User: The target is a bacterial universal stress protein.

Target sequence: MLKKEIKHILAPVDESSRSHRVVERAIEMAETFQAKLILLHVRQKVPDILGEPYYQKVLNQYMEKAEMITAPLKKLIEESGVAHEVLILEGDPAEAIIDAAGDEKCDLIVMGTRGLTNFQGMALGSVSHKVIHVMDLMILLVP

Starting nanobody, numbered sequentially along the chain: DVQLQASGGGSVQAGGSLRLSCVASQNLSRNYDLGWYRQVPGSQRERVALILSGYPQYAGSVEGRFTISRDNAKNSIYLQMNNLKPEDSAVYYCRALGVGRYWGQGTQVTVSS

The two are predicted to dock like this:
Amino acid sequence: MLKKEIKHILAPVDESSRSHRVVERAIEMAETFQAKLILLHVRQKVPDILGEPYYQKVLNQYMEKAEMITAPLKKLIEESGVAHEVLILEGDPAEAIIDAAGDEKCDLIVMGTRGLTNFQGMALGSVSHKVIHVMDLMILLVP
Amino acid sequence: DVQLQASGGGSVQAGGSLRLSCVASQNLSRNYDLGWYRQVPGSQRERVALILSGYPQYAGSVEGRFTISRDNAKNSIYLQMNNLKPEDSAVYYCRALGVGRYWGQGTQVTVSS
């Protein structure tokens, strides 16, 4: 079977400087294929050990940070006119990306090669490596 | 592992309301992420709403009309569906994220124009 039309594109982002470039490339792909773009951010889980009201306070802080990360990127997508949604998940980024790609029926993932650190040398960050290893769909890596 | 039972579907006229319930087979910690999905026969399943650590998110098509909520004492999540449209007709399923892909039986919602 020929690889099908690209209808749904997943763009996982974090707070690294690469996320702007990731979204720009994802917009270009969505325009080219007239596809829906799903902007994904995976935030940390709140530790189970916290009791109320501290659990809710930490959760609110994590959600505020997620909104700070995603809001400017969402604005870029809005300005482009591409059909889109923003999805915020929590937990392990690679697992969440894999789950979201399945649940949202994505045909393409556009993601950065690495997160924040480069002092370790570098070719691929652990998240990108795991996603590439597990997924059998098209992945566009953005350096 | 965790089984979830959806109920509360039915038939309603456009503009009406329904409340769906989903009960878990075992205690869910507040850190289990839960959601509602729907499927029209012959189409793929789509996300309707998620509640992650108690924080709700909605698909654009239902935002402002549907409300997801959680009652940990009853091991349950709910979906309040207001201002229903014929496009909302589907089998609705609930699921716990991160614990496998159990879809169980769904509950049919039919909205007539």

Reply: All structures and effects on binding here are computed, not measured, and reflect how a structure prediction model judges the interface.

User: What does R30S/S53M do to the nanobody?

Reply: It is predicted to bind far worse. In CDR1, binder Arg30 forms a salt bridge with target Glu52, hydrogen-bonds to the Leu50 backbone and rests against target Tyr55. In CDR2, Ser53 touches target Leu59 and hydrogen-bonds to Glu90. Serine may be too short at 30, or methionine too bulky at 53, but the variant has no reliable pose to tell us. The starting design remains the reference.

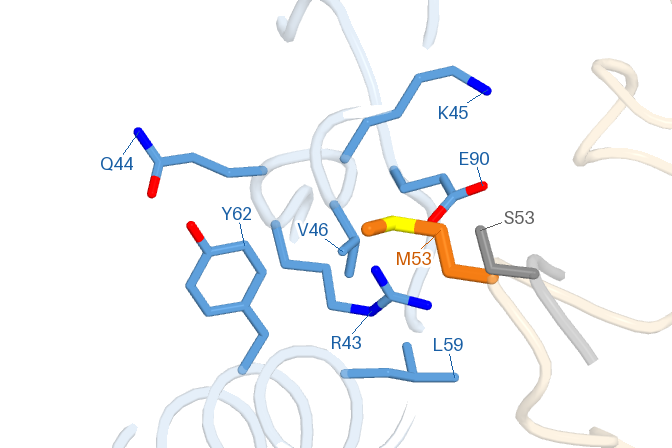
S53M overlaid on the reference pose near target Leu59 and Glu90, with the old side chain gray, the new one orange and target residues blue. Here and below, any dashes link polar atoms that lie close in one sampled model; the discussion ignores those that don't recur across predictions.

User: What about R95K, in CDR3?

Reply: The mutation is predicted to be neutral. Lysine keeps arginine's salt bridge with target Asp103 and also packs against it, while binder Tyr37 loses its hydrogen bond there. Either positive side chain seems to serve, and the reference keeps Arg95.

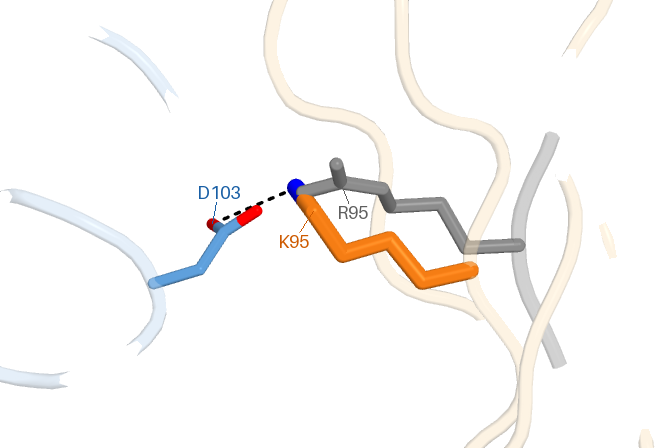
R95K beside target Asp103.

User: And L52S, in CDR2?

Reply: Predicted affinity is about the same, so the reference stands. Leu52 lies against target Leu89 and hydrogen-bonds to Arg43 through its backbone. Serine still bonds to Arg43, and binder Asp33 and Leu50 take over the packing on Leu89, which may compensate. Asp33 also loses its salt bridge with target Lys45 and gains a hydrogen bond to the Glu90 backbone.

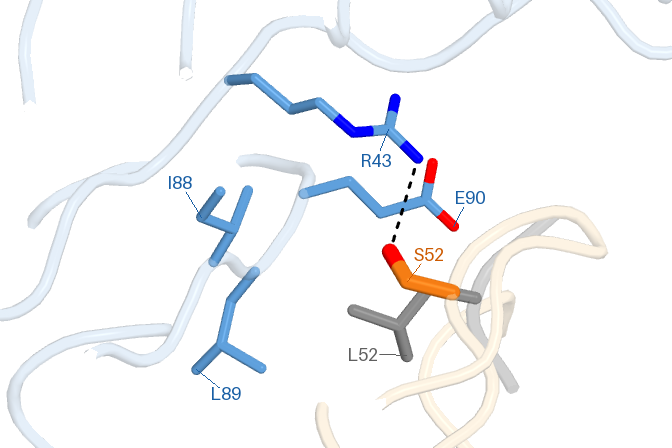
L52S with target Arg43, Leu89 and Glu90.

User: How does D33H fare, in CDR1?

Reply: It is predicted to be very harmful. Asp33 pairs with target Lys45 but also presses against the like-charged Glu90. Histidine would remove both charge interactions, and its ring may fit poorly here, though no dependable pose emerges to show it.

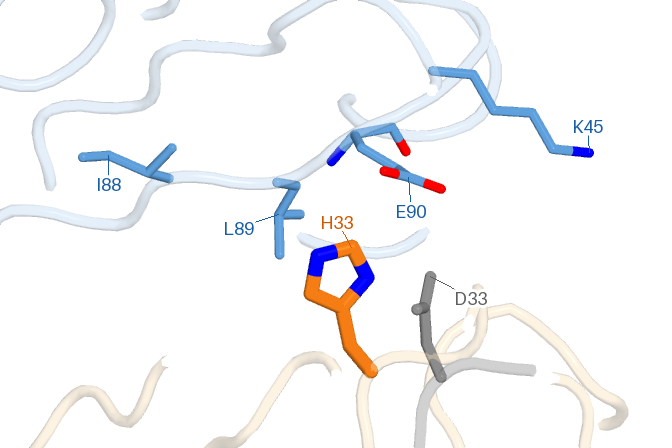
D33H near target Lys45 and Glu90.

User: What happens with R30K/Y55V?

Reply: Predicted affinity decreases sharply, and the binder cannot be placed with confidence. Lysine retains the charge of Arg30 but offers fewer hydrogen-bond donors to the target loop around Leu50. Valine shrinks binder Tyr55, a CDR2 residue resting on target Leu59 and Met63. This round cannot separate the two effects.

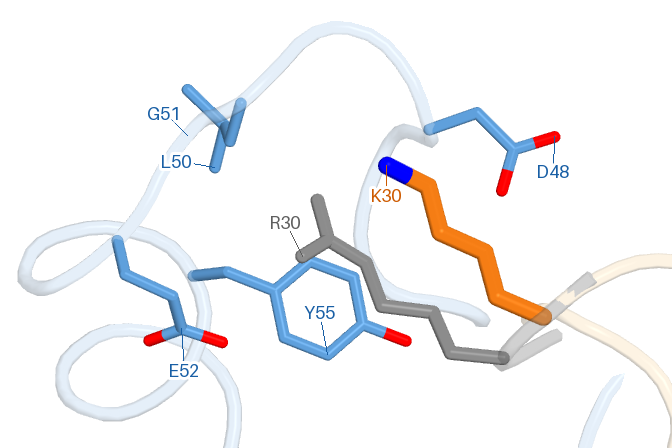
R30K overlaid on the reference pose near target Leu50, Glu52 and Tyr55.

User: And L52E?

Reply: It is expected to reduce affinity greatly, leaving no trustworthy pose. Glutamate would put a negative charge beside the target's hydrophobic Leu89 and acidic Glu90. Since serine is tolerated, that charge is a likelier problem than losing leucine.

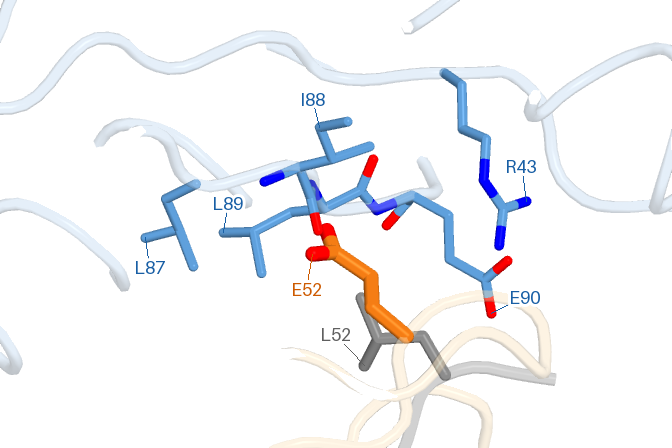
L52E overlaid on the reference pose near target Arg43, Leu89 and Glu90.

User: What does D33Q/L52I give?

Reply: This pair is predicted to bind better and becomes the reference. Gln33 gives up the salt bridge with target Lys45 and only grazes Leu89 and Glu90, but it no longer sets a negative charge against Glu90. Ile52 packs on both Leu89 and Glu90, without the backbone bond to Arg43. Farther off, binder Leu97 gains contact with target Asp99. Less repulsion and closer packing are both plausible causes.

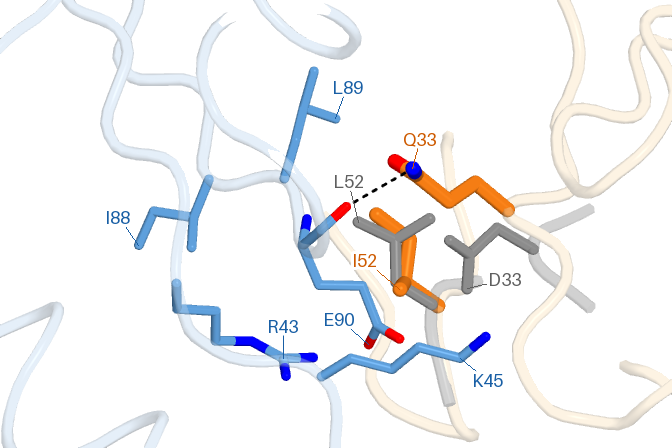
D33Q/L52I with target Arg43, Lys45, Leu89 and Glu90.

User: From there, Q33S/R95F?

Reply: The pair is predicted to be strongly deleterious, and the pose becomes uncertain. Phenylalanine cannot replace the salt bridge from Arg95 to target Asp103, as lysine could. That may be the main cost, although serine also shortens the reach of position 33 toward Leu89 and Glu90.

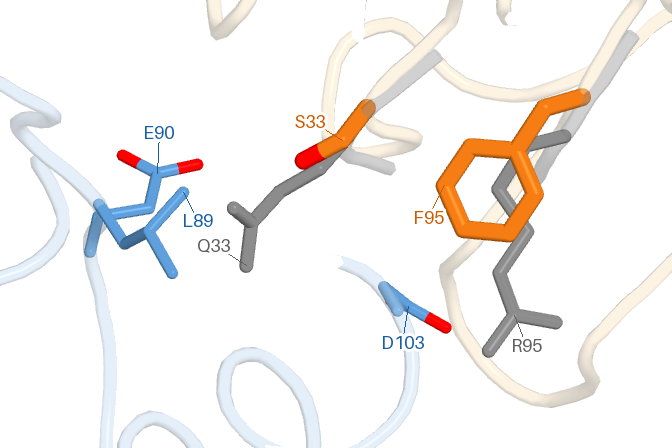
Q33S/R95F with target Leu89, Glu90 and Asp103.

User: How about N31L, in CDR1?

Reply: Predicted affinity falls steeply. In the reference, Asn31 leans on target Lys45 and hydrogen-bonds to target Tyr55. Leucine is similar in size but has no polar group, which suggests this spot needs one. There is no reliable pose to confirm that.

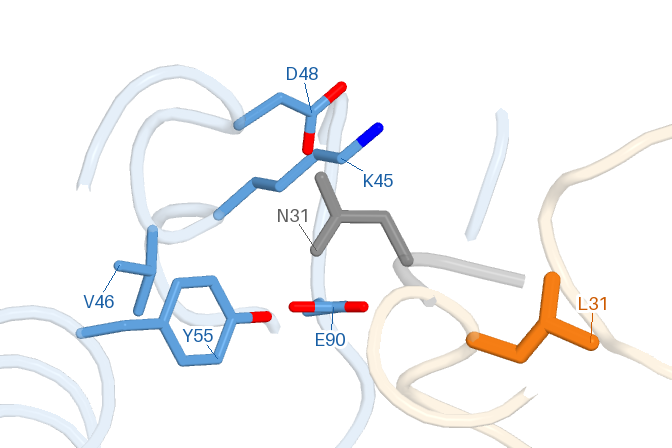
N31L near target Lys45, Asp48 and Tyr55.

User: What is the outcome for I52R/Y55I?

Reply: It is predicted to bind much worse, with no convincing pose. Arginine replaces compact packing on target Leu89 and Glu90 with a long, charged chain near Arg43. Isoleucine at 55 replaces the ring touching target Met63 but stays hydrophobic, so position 52 seems the likelier cause.

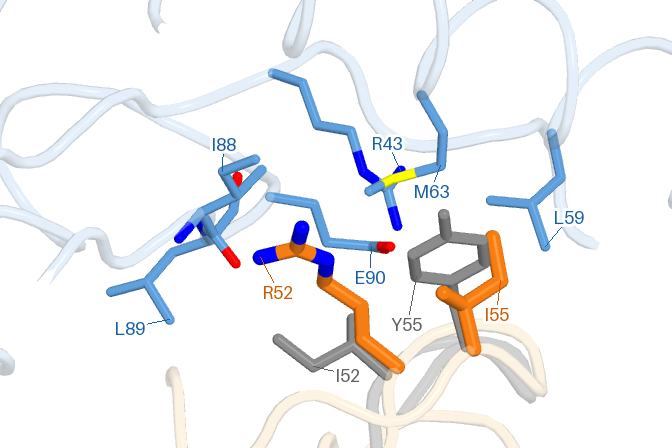
I52R/Y55I overlaid on the reference pose near target Arg43, Met63, Leu89 and Glu90.

User: And Y55V alone?

Reply: It is predicted to be helpful and joins the reference. Binder Tyr55 was touching only target Met63, whereas valine packs on both Leu59 and Met63. A compact hydrophobic group apparently sits well against this helix. That casts suspicion on R30K in the earlier pair, although positions 33 and 52 have changed since.

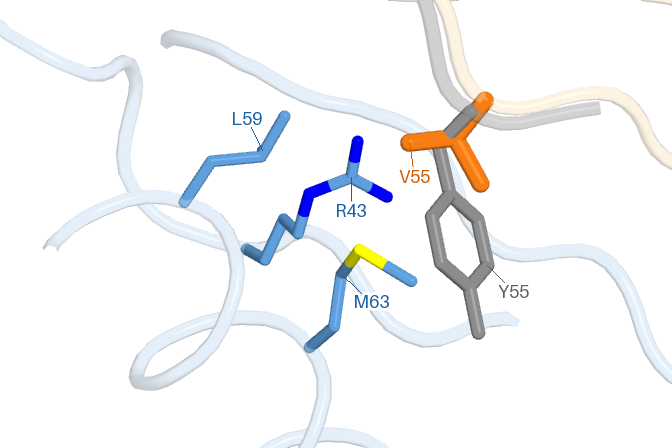
Y55V against target Leu59 and Met63.

User: What about R30L/I52K?

Reply: This is expected to reduce affinity severely, and the model settles on no clear pose. Arg30 now hydrogen-bonds to the backbone of target Asp48 and Leu50, which a leucine side chain cannot do. Lysine again brings charge to the packing site on Leu89. Either could account for the loss.

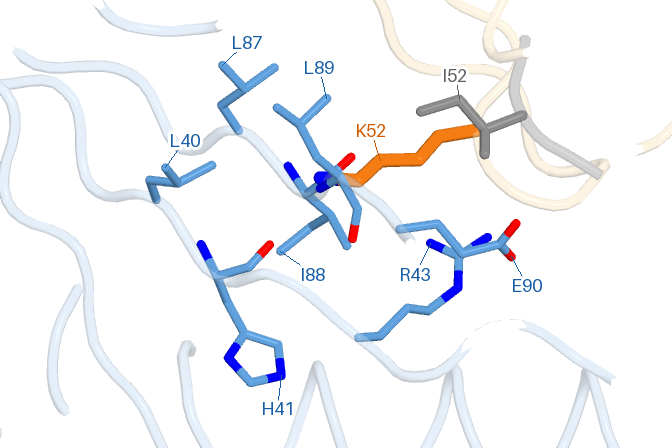
I52K overlaid on the reference pose near target Arg43, Leu89 and Glu90.

User: In CDR3, what does L97I/R101T do?

Reply: It is predicted to be very harmful. Leu97 packs on target Asp99, and Arg101 forms a salt bridge with it, but neither replacement holds a lasting contact. Framework Tyr37 and Arg47 also lose packing on target Asp103 and Glu104. The binder seems to loosen along this whole acidic helix.

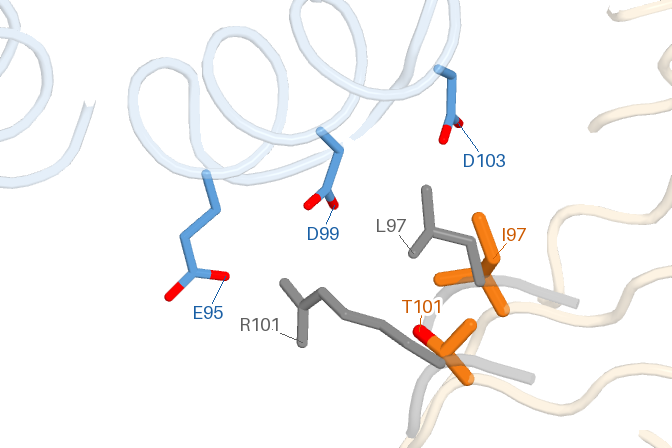
L97I/R101T with target Glu95, Asp99 and Asp103.

User: And V55G/R101L?

Reply: Predicted affinity decreases, though less drastically. Glycine has no side chain to cover target Leu59 and Met63, while Leu101 loses the Asp99 salt bridge and merely brushes Asp103. Binder Ile52 and Leu97 lose packing too. New contacts from Gln33 and Tyr37 apparently fail to make up the difference.

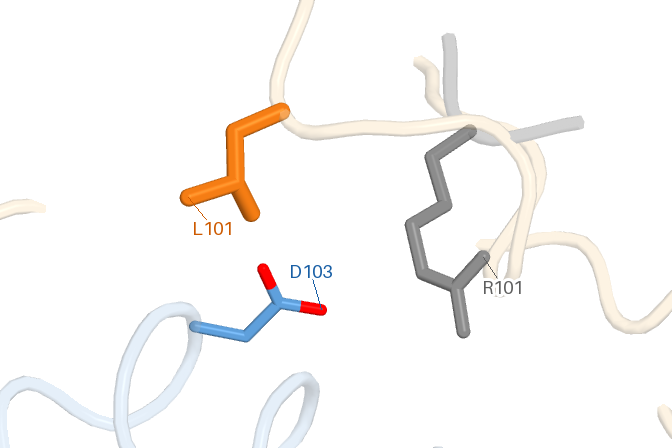
R101L near target Asp103, with the old binder overlaid on the new pose.

User: How does R30T/R95T do?

Reply: It is predicted to bind far worse. Neither threonine keeps a stable contact, so the bonds from Arg30 to the target's Asp48 and Leu50 backbone disappear, along with the salt bridge from Arg95 to Asp103. Binder Arg101 also lets go of Asp99. Threonine probably lacks the reach or charge these sites need.

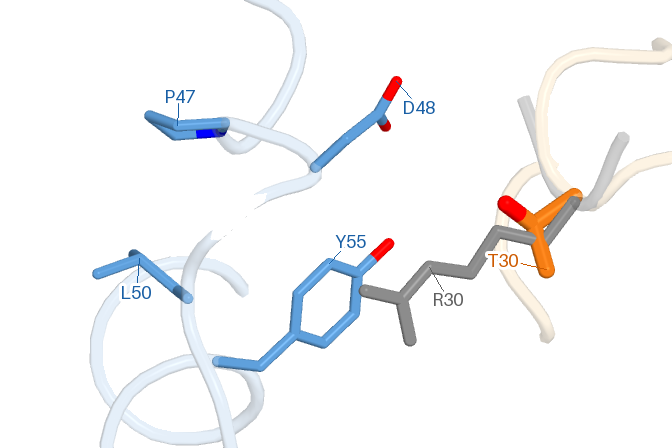
R30T near target Asp48, Leu50 and Tyr55.

User: What about L97R/R101K?

Reply: The pair is expected to enhance affinity and becomes the reference. Arg97 preserves leucine's packing on target Asp99 and adds a salt bridge to Asp103. Lys101 keeps the salt bridge with Asp99 and also packs against it. Extra positive charge facing this acidic helix plausibly explains the gain, even though framework Arg45 comes near the like-charged target Lys105. Neither mutation is tested alone.

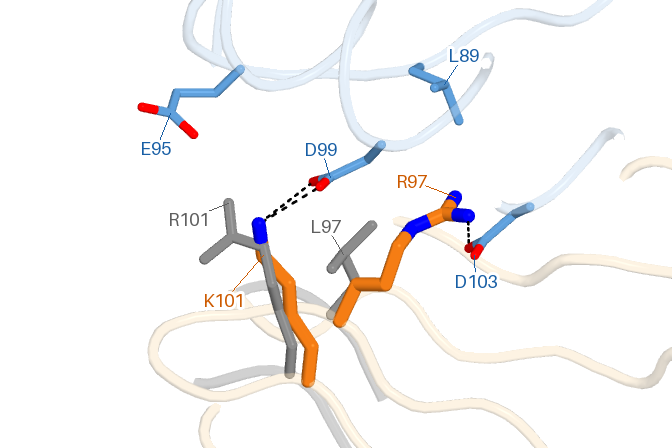
L97R/R101K with target Asp99 and Asp103.

User: And Q33I/L50F?

Reply: This pair is predicted to be strongly deleterious. Gln33 in the reference hydrogen-bonds to the backbone of target Glu90, whereas isoleucine only skims Leu89. In CDR2, Phe50 packs on target Leu87, which leucine scarcely reached, and Arg47 gains a salt bridge with Glu85. The lost hydrogen bond may matter, but the contacts do not readily explain so large a drop.

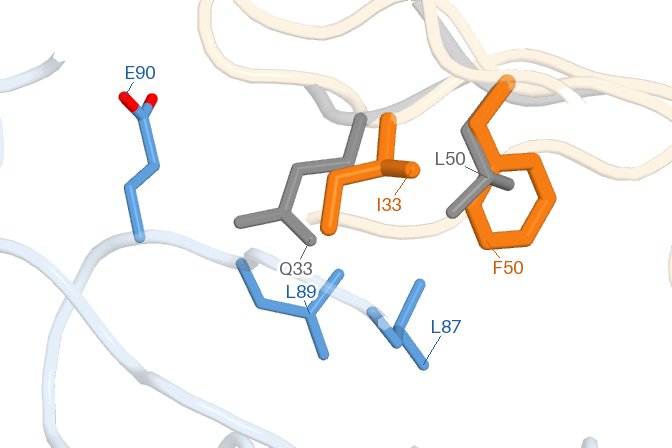
Q33I/L50F with target Leu87, Leu89 and Glu90.

User: Which design is best overall?

Reply: The one carrying D33Q/L52I/Y55V/L97R/R101K. It is predicted to bind far better than the start, and its interface is modelled with confidence.

Final sequence: DVQLQASGGGSVQAGGSLRLSCVASQNLSRNYQLGWYRQVPGSQRERVALIISGVPQYAGSVEGRFTISRDNAKNSIYLQMNNLKPEDSAVYYCRARGVGKYWGQGTQVTVSS

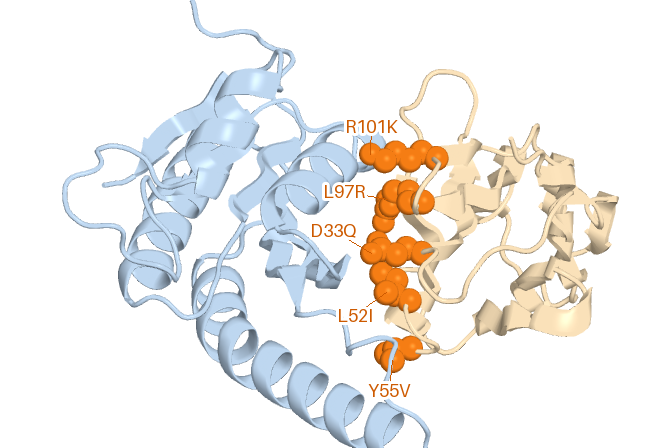
The final complex, with the target pale blue, the binder pale orange and side chains that differ from the start as orange spheres.

User: What does this target want from a binder?

Reply: The predictions favor long, positive side chains at binder positions 95, 97 and 101, facing target Asp99 and Asp103, with framework Tyr37 and Arg47 engaging Glu104 nearby. Along the target's Leu89 and Glu90 strand, they favor isoleucine at 52, together with a neutral hydrogen-bonding glutamine at 33. Against the helix bearing Leu59 and Met63, they favor a compact hydrophobic residue such as valine at 55, beside Ser53. Arg30 and Asn31 are best kept for the target loop from Lys45 to Leu50.

The predictions argue against glutamate at 52, histidine at 33 and leucine at 31. With less certainty, because the evidence comes from paired mutations, they also disfavor positive charge at 52, replacing Arg30, glycine at 55, and removing the positive charge at 95 or 101.